Shaping a minibinder against a Methanosarcina DUF2795 protein

The starting design is a helical minibinder of 71 residues, modelled against a DUF2795 domain-containing protein from Methanosarcina. Its third helix lies across the target, its second rests against the target's C-terminal helix, and its first touches one edge.

Target sequence: MQASATEVQNALGNLNYPIKKRQLVEEAKRQNVSNDVMQILENIPNREYDSSSNVMQEFEGFQKAVQVFHNRQYPARKQELVEEAKNLHVRDVIVRALEACPDKEYSSPADVFNECRARLQGENSI

Starting binder: SAYSELGRKVEAAESPREVLELMGQIIEALRRLERAPSTEEVREDIRFLQGLFIRALIVHDRLAEEERRRQ

Co-folded model of the target and the binder:
Amino acid sequence: MQASATEVQNALGNLNYPIKKRQLVEEAKRQNVSNDVMQILENIPNREYDSSSNVMQEFEGFQKAVQVFHNRQYPARKQELVEEAKNLHVRDVIVRALEACPDKEYSSPADVFNECRARLQGENSI
Amino acid sequence: SAYSELGRKVEAAESPREVLELMGQIIEALRRLERAPSTEEVREDIRFLQGLFIRALIVHDRLAEEERRRQ
């Protein structure tokens, strides 16, 4: 259920940096890290990482973004989602997507995502 | 993850419109899984797809900015 930052540091802390995301994922597989850790590592940005600190920053940042949508109670109001995203210091694009959503109560993460997508479709048509 | 191919498609997307289509597929999968029995495998897939939607937001934002600059 919860991914461990300690597990990531243990698996990836001694690698020869800089390395690319693909190399990080391959090494994590060799070390048999948990599925929770692997899922987050597969979703960090596809770039070259200069240090284990850079990897951990992206790992923890992504964990927090997932927390805004998944590890919370529903129904949830727009304001609750936006405030949590800001308090967790998630990436600006995520905050902007939530701020663009209608001010209403959402029943699930999929309902929030559906509104995020709908607003982006409207922006593309302009 | 059972959805690794969808993840690769998000990573490889070349336009905002392509990402929006993939977002739709992610949402459809999430809705289906939320109605399935809650096994550990289902919960892991839900977490992966929620993360993937967040990744898709970031990719869309980058591609949309690139498209605006080309105008």
């Amino acid at each position: 259920m919860q991914a461990s930052a300690t597990e990531v540091q243990n698996a990836l802390g001694n690698l020869n940096y800089p390395i690319k995301k693909r190399q990080l994922v391959e090494e994590a597989k060799r070390q048999n890290v948990s599925n929770d850790v692997m899922q987050i590592l597969e979703n960090i940005p596809n770039r070259e990482y200069d240090s284990s600190s850079n990897v951990m920053q992206e790992f923890e940042g992504f964990q927090k973004a997932v927390q805004v949508f998944h590890n919370r109670q529903y129904p949830a109001r727009k304001q609750e989602l936006v405030e949590e995203a800001k308090n967790l210091h998630v990436r600006d694009v995520i905050v902007r997507a939530l701020e663009a959503c209608p001010d209403k109560e959402y029943s699930s993460p999929a309902d929030v995502f559906n509104e995020c997508r709908a607003r982006l479709q409207g922006e593309n048509s302009i | 993850s059972a959805y690794s191919e969808l993840g690769r498609k998000v990573e490889a997307a070349e336009s905002p419109r392509e990402v929006l289509e993939l977002m739709g597929q992610i949402i459809e999968a999430l809705r289906r899984l939320e109605r399935a029995p809650s096994t550990e495998e289902v919960r892991e897939d839900i977490r992966f797809l929620q993360g993937l939607f967040i990744r898709a937001l970031i990719v869309h934002d980058r591609l949309a900015e690139e498209e605006r600059r080309r105008q």

Each mutant carries a few swaps in the binder and is compared with the current lead, the best design so far. Every structure and every effect on binding described here is computed, not measured.

1. What do E44Q and G51A do? On the binder's third helix, E44 hydrogen-bonds to target N35 and Q39 and sits near the acidic D36, while G51 hardly reaches the target. The mutant ranks higher and becomes the current lead. Q44 keeps the bond to target N35, and A51 rests on target N43. Less charge repulsion and a helix-friendly alanine could both contribute.

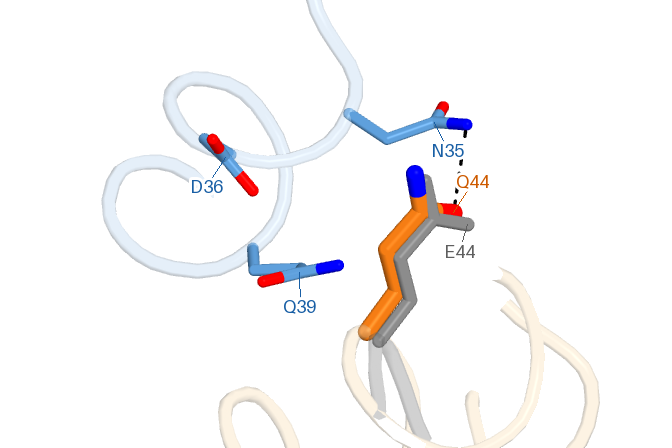
E44Q, with the old side chain in gray, the new one in orange, and target N35, D36 and Q39 in blue. The close-ups each come from a single predicted structure, whose polar contacts are dashed; some don't hold up in repeat predictions, and the text doesn't count them.

2. How do L30K and R47F fare? L30 touches target F113, and R47 contacts target H70 and forms a salt bridge with D36. The pair is predicted to be deleterious. K30 meets target A110 and F113, while F47 reaches target M1, Q39, I40 and V66. Placing a charge against a nonpolar patch may outweigh the new packing.

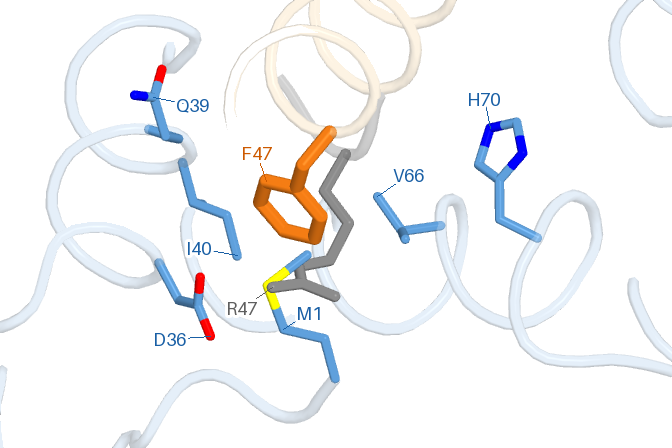
R47F among target M1, D36, Q39, I40, V66 and H70.

3. What about E11S, R31W and I54L? E11 and R31 form salt bridges with target K21 and D111, respectively, and I54 nestles among target F62, A65, V66, F69 and I94. This mutant scores far below the lead. The binder shifts, S11 and W31 find no stable partners, and L54 only grazes target F62. No single swap can be blamed.

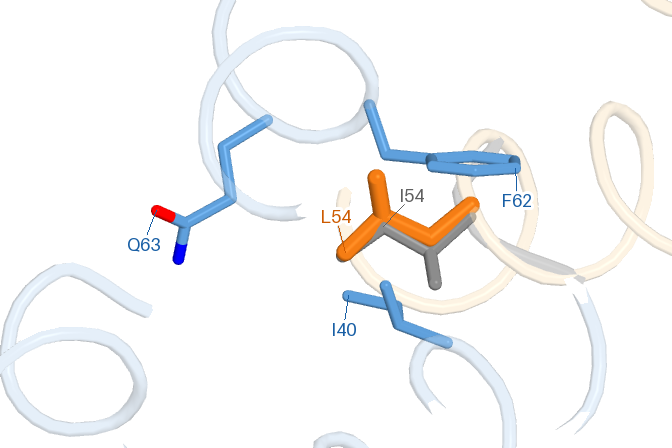
I54L near target I40, F62 and Q63, with the old binder overlaid on the new pose.

4. What if I54L comes with Q44E instead? I54 occupies that hydrophobic patch, and Q44 bonds to target N35. The combination is predicted to be neutral, so the lead stays. L54 keeps most of the patch, trading target F62 for F113, and E44 still bonds to target N35. Leucine seems tolerable here, and the charge at binder position 44 may matter little.

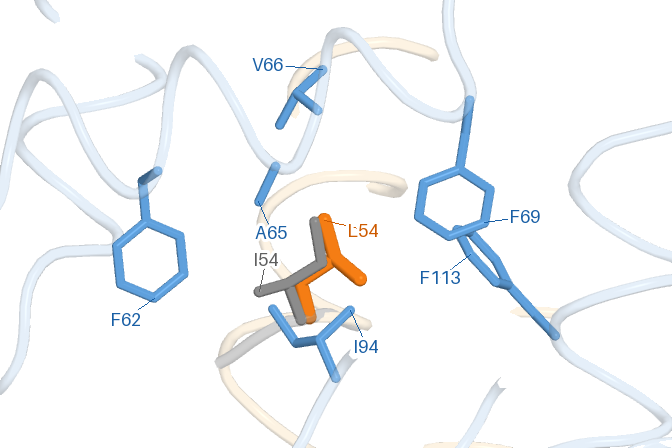
I54L among target F62, A65, V66, F69, I94 and F113.

5. Where do L30V, R31F and I58W land? L30 touches target F113, R31 meets target A110 and D111, and I58 lies against target F62 and R91. The mutant ranks far lower. W58 keeps the same partners, but V30 and F31 only skim the target, and binder R47 loses its salt bridge. A loosened second helix and extra bulk on the third are both plausible causes.

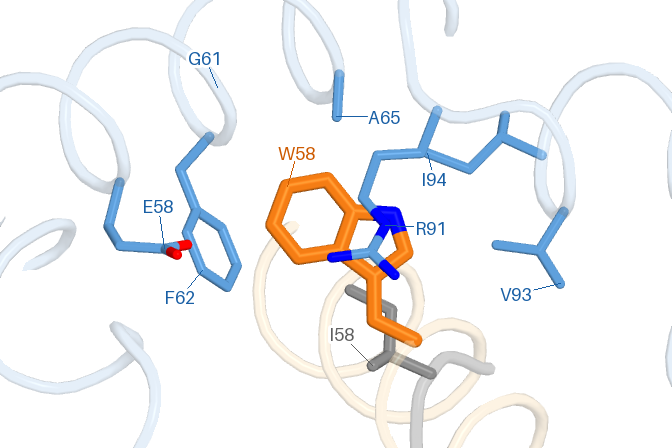
I58W with target residues including F62, R91, V93 and I94.

6. What comes of E34L, Q50V and F53V? E34 brushes the target around S108, Q50 bonds to target H70 and touches F113, and F53 covers target F113 and C116. This is expected to be a much weaker binder. Its placement is too uncertain to read contacts from, though shrinking two neighbors of target F113 could undermine the interface.

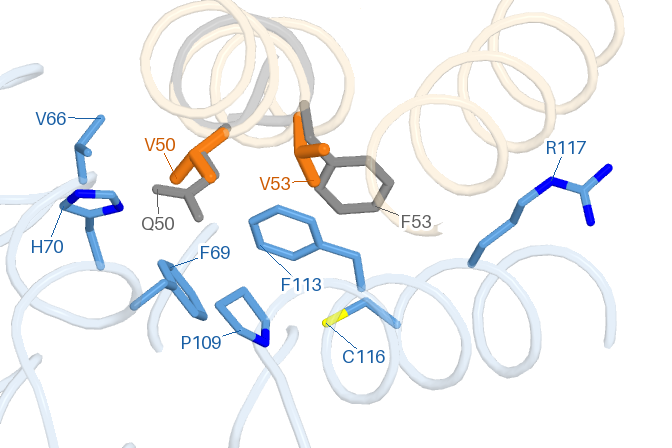
Q50V and F53V overlaid on the earlier pose, near target H70, F113 and C116.

7. How does R31F do alongside R55I? R31 contacts target A110 and D111, while R55 leans on target P45 and F62. The mutant scores below the lead. F31 keeps target A110 but has no salt bridge, and I55 meets target N43 and F62. Binder Q44 and F48 also lose some packing, so the cost may be spread out.

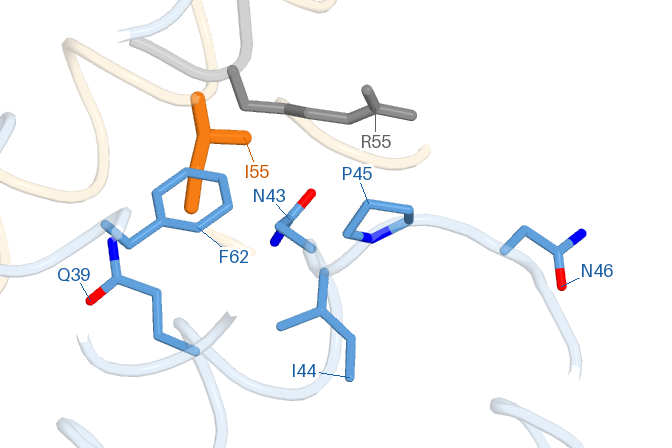
R55I beside target N43, P45 and F62.

8. What happens with R55Y and D61I? R55 rests on target P45 and F62, and D61 touches target V93 and pairs with R96. The swaps are predicted to be deleterious. Y55 spreads over target N43, I44, P45 and F62 and bonds to the N46 backbone, while I61 keeps only target V93. Putting a hydrophobic group beside target R96 may cost more than tyrosine adds.

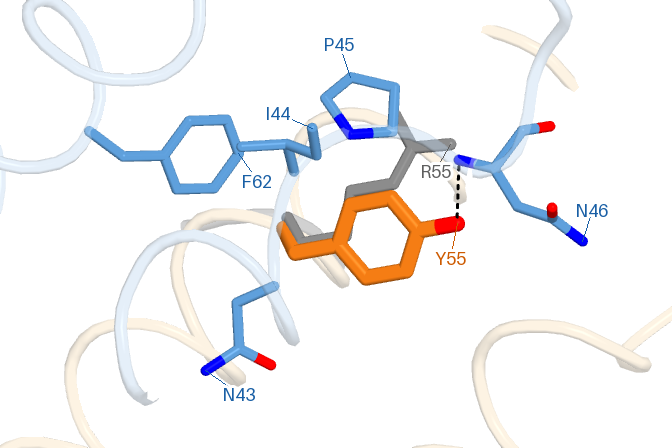
R55Y with target N43, I44, P45, N46 and F62.

9. Do F53M and I58A change the ranking? F53 sits on target F113 and C116, and I58 on target F62 and R91. The mutant ranks lower. M53 retains only target F113, and A58 scarcely reaches target R91 and V93. Both swaps probably leave nonpolar surface less well covered.

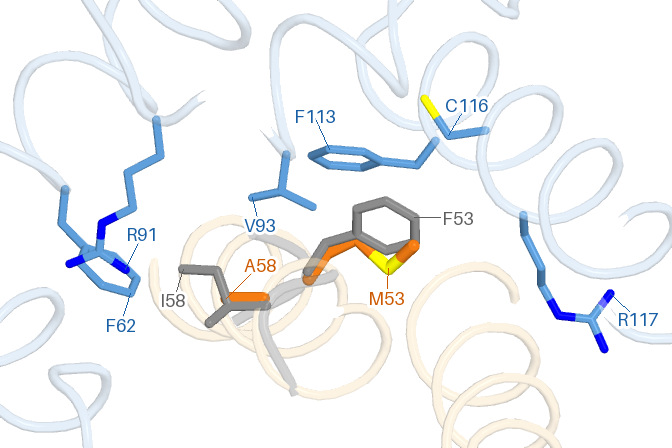
F53M and I58A with target F62, R91, V93, F113 and C116.

10. And R55L with L57W? R55 contacts target P45 and F62, and L57 touches target A97. This mutant scores above the lead and replaces it. L55 settles against target N43 and F62, while W57 extends to target F69, I94, A97, F113 and C116. The added hydrophobic contact may offset losses elsewhere, including binder D61's salt bridge, but neither swap is tested alone.

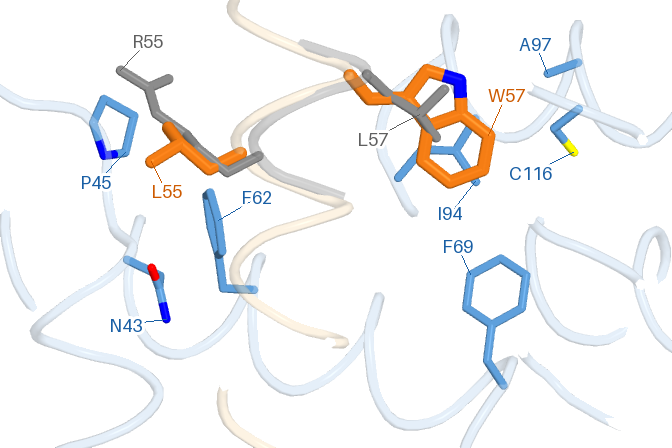
L57W and R55L among target N43, F62, F69, I94, A97 and C116.

11. What is the effect of F48T and A51Q? F48 lies across target Q39, E42 and N43, and A51 also touches that asparagine. The result is expected to be a far weaker binder. T48 hydrogen-bonds to target Q39 and Q51 to target N43, but binder Q44 loses packing. The new bonds apparently cannot replace the ring, or glutamine is too large for its site.

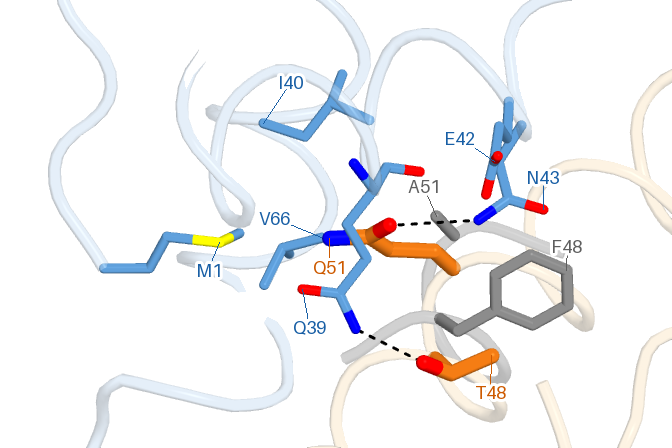
A51Q and F48T beside target Q39, E42, N43 and V66.

12. How do E34Q and F53L compare with the lead? E34 now hydrogen-bonds to target S108 and the A110 backbone, and F53 rests on target F113. The mutant ranks far lower, with no reliable placement to inspect. Both swaps look mild, but an acid may suit the exposed backbone at the start of that target helix, and leucine may be a poor substitute for a ring.

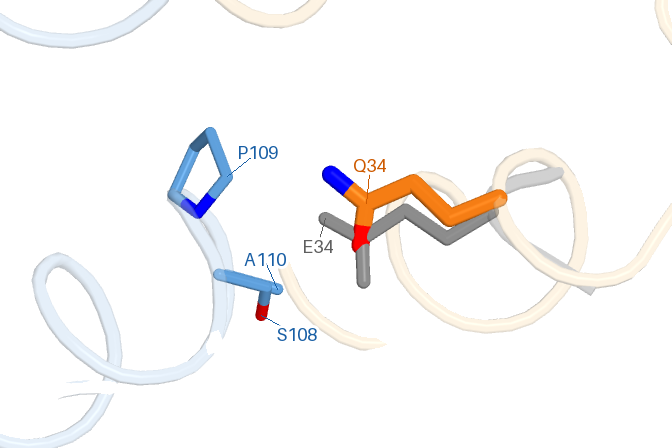
E34Q overlaid on the earlier pose, beside target S108, P109 and A110.

13. What follows from R31E, R47I and W57L? R31 contacts target A110 and D111, R47 now only brushes target D36 and Q39, and W57 fills the patch around target A97. The set is predicted to be beneficial and is carried forward. E31 bonds to target N114, I47 packs against target Q39 and H70, and L57 keeps just target A97. Binder R43 pairs with target D36, and binder F53 regains target C116. The credit cannot be divided, but tryptophan's broad contact seems dispensable.

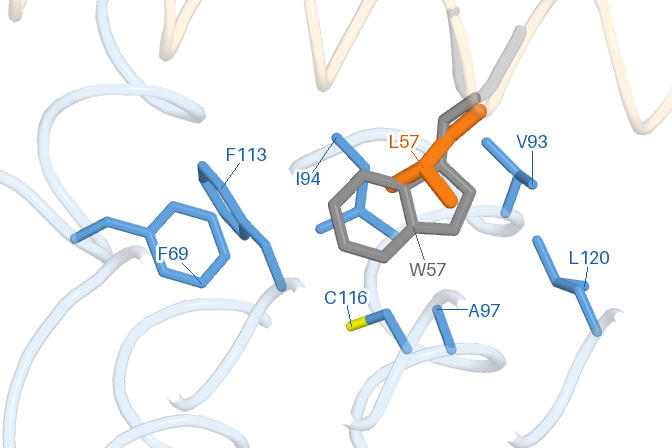
W57L among target F69, I94, A97, F113 and C116.

14. What do two tryptophans, E21W and I27W, bring? E21 grazes target R117, while I27 fits against target F113, N114 and R117. The mutant scores far below the current lead. W21 has no lasting contact, and W27 bonds to the target's A110 backbone but leaves R117. Binder L20 and E31 lose their hydrogen bonds, suggesting that the bulk unseats the second helix.

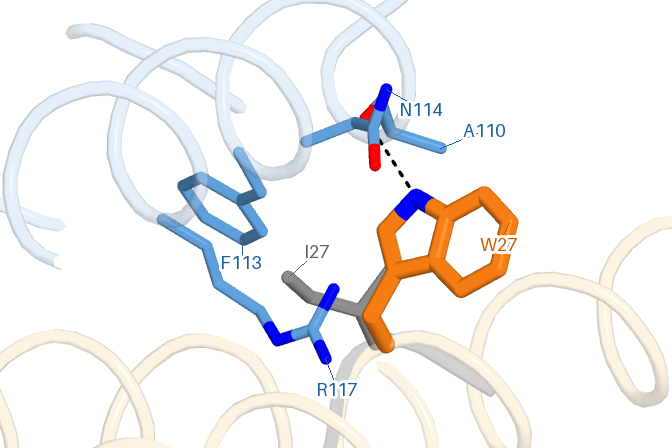
I27W against target A110, F113, N114 and R117.

15. How about E21R and Q50I? E21 lies at the fringe by target R117, and Q50 bonds to target H70 and touches F113. The mutant ranks about level and is not kept. R21 stays peripheral, while I50 contacts target V66, F69, H70, P109 and F113. Wider packing may make up for the lost hydrogen bonding.

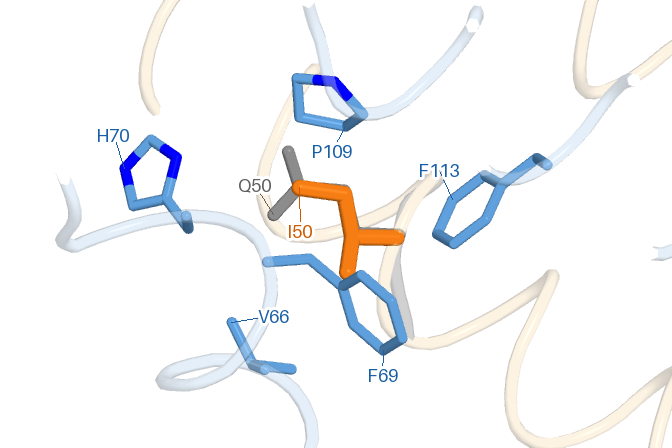
Q50I among target V66, F69, H70, P109 and F113.

16. Where do I47R, Q50V and L55R leave the design? I47 touches target Q39 and H70, Q50 bonds to that histidine, and L55 covers target N43, P45 and F62. This is expected to be a weaker binder. R47 takes over target D36 from binder R43, V50 packs without a hydrogen bond, and R55 loses target N43. The salt bridge merely changes hands, so it probably does little to offset the losses.

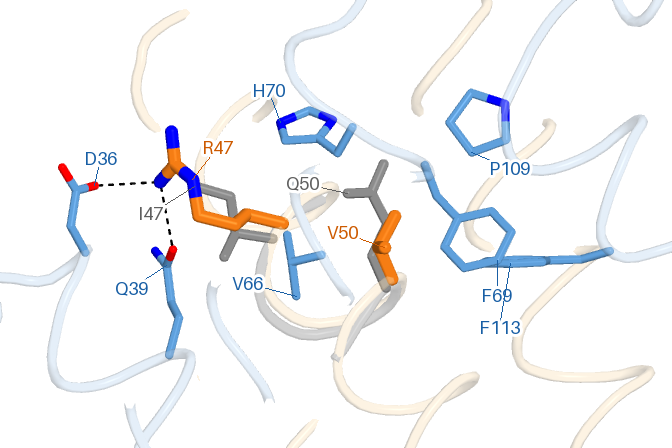
I47R and Q50V with target D36, Q39, V66, H70 and F113.

17. Do L20F and R43D make a difference? L20 lies on target L120, Q121 and N124, with a backbone hydrogen bond to R117, and binder R43 pairs with target D36. The swaps are predicted to be neutral, and the lead stands. F20 keeps those contacts and adds packing on target R117, while D43 has no steady partner. Either the salt bridge matters little or other changes compensate.

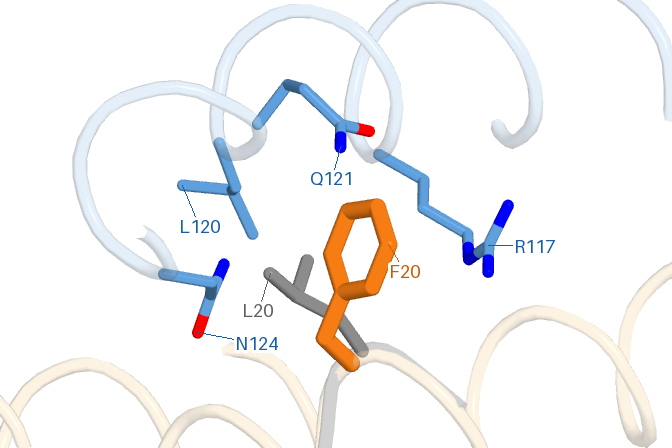
L20F beside target R117, L120, Q121 and N124.

18. What do L30F and L52R do together? L30 sits on target P109, A110 and F113, and L52 touches target N43. The mutant ranks lower. F30 finds no new partners, and R52 bonds to target N43 and the E42 backbone but approaches the positive K21. That repulsion, or binder E34's lost bond to target S108, may explain the drop.

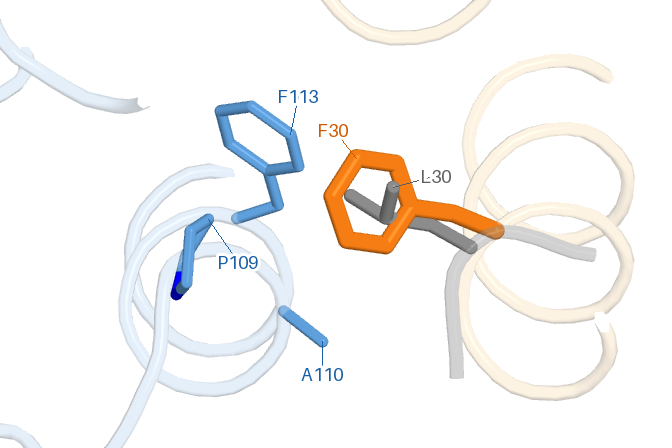
L30F against target P109, A110 and F113.

The best design overall is mutant 13, which ranks far above the start and has a confidently predicted interface. It carries R31E, E44Q, R47I, G51A and R55L, with position 57 back at leucine.

Final binder: SAYSELGRKVEAAESPREVLELMGQIIEALERLERAPSTEEVRQDIIFLQALFILALIVHDRLAEEERRRQ

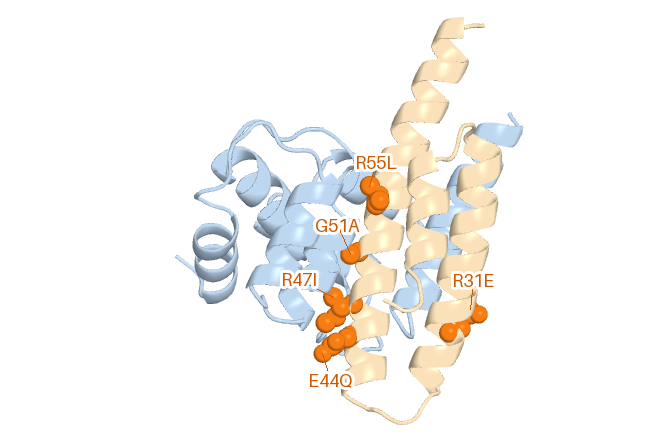
The final complex, with the target in pale blue, the binder in pale orange, and side chains that differ from the start as orange spheres.

The predictions favor a hydrophobic center with closely fitted side chains. Binder I27, L30 and an aromatic F53 surround target F113, while binder I54, L55 and I58 gather on target F62. Along target Q39 to N43, the favored binder set is isoleucine at 47, a ring at 48 and a small alanine at 51. At the rim, the predictions favor polar partners: binder E34 for target S108, binder E31 for target N114, and binder D61 near target R96. Binder positions 20, 50 and 54 appear to accept phenylalanine, isoleucine and leucine, respectively.

Because the swaps come in groups, the warnings are tentative. The predictions disfavor binders with aromatics at 27, 30 or 31, positive charge at 30 or 52, smaller replacements for F48 or F53, no acid at 34, or a large change in size at 58. Extra contacts alone are a poor guide, since several mutants gain them and still rank lower.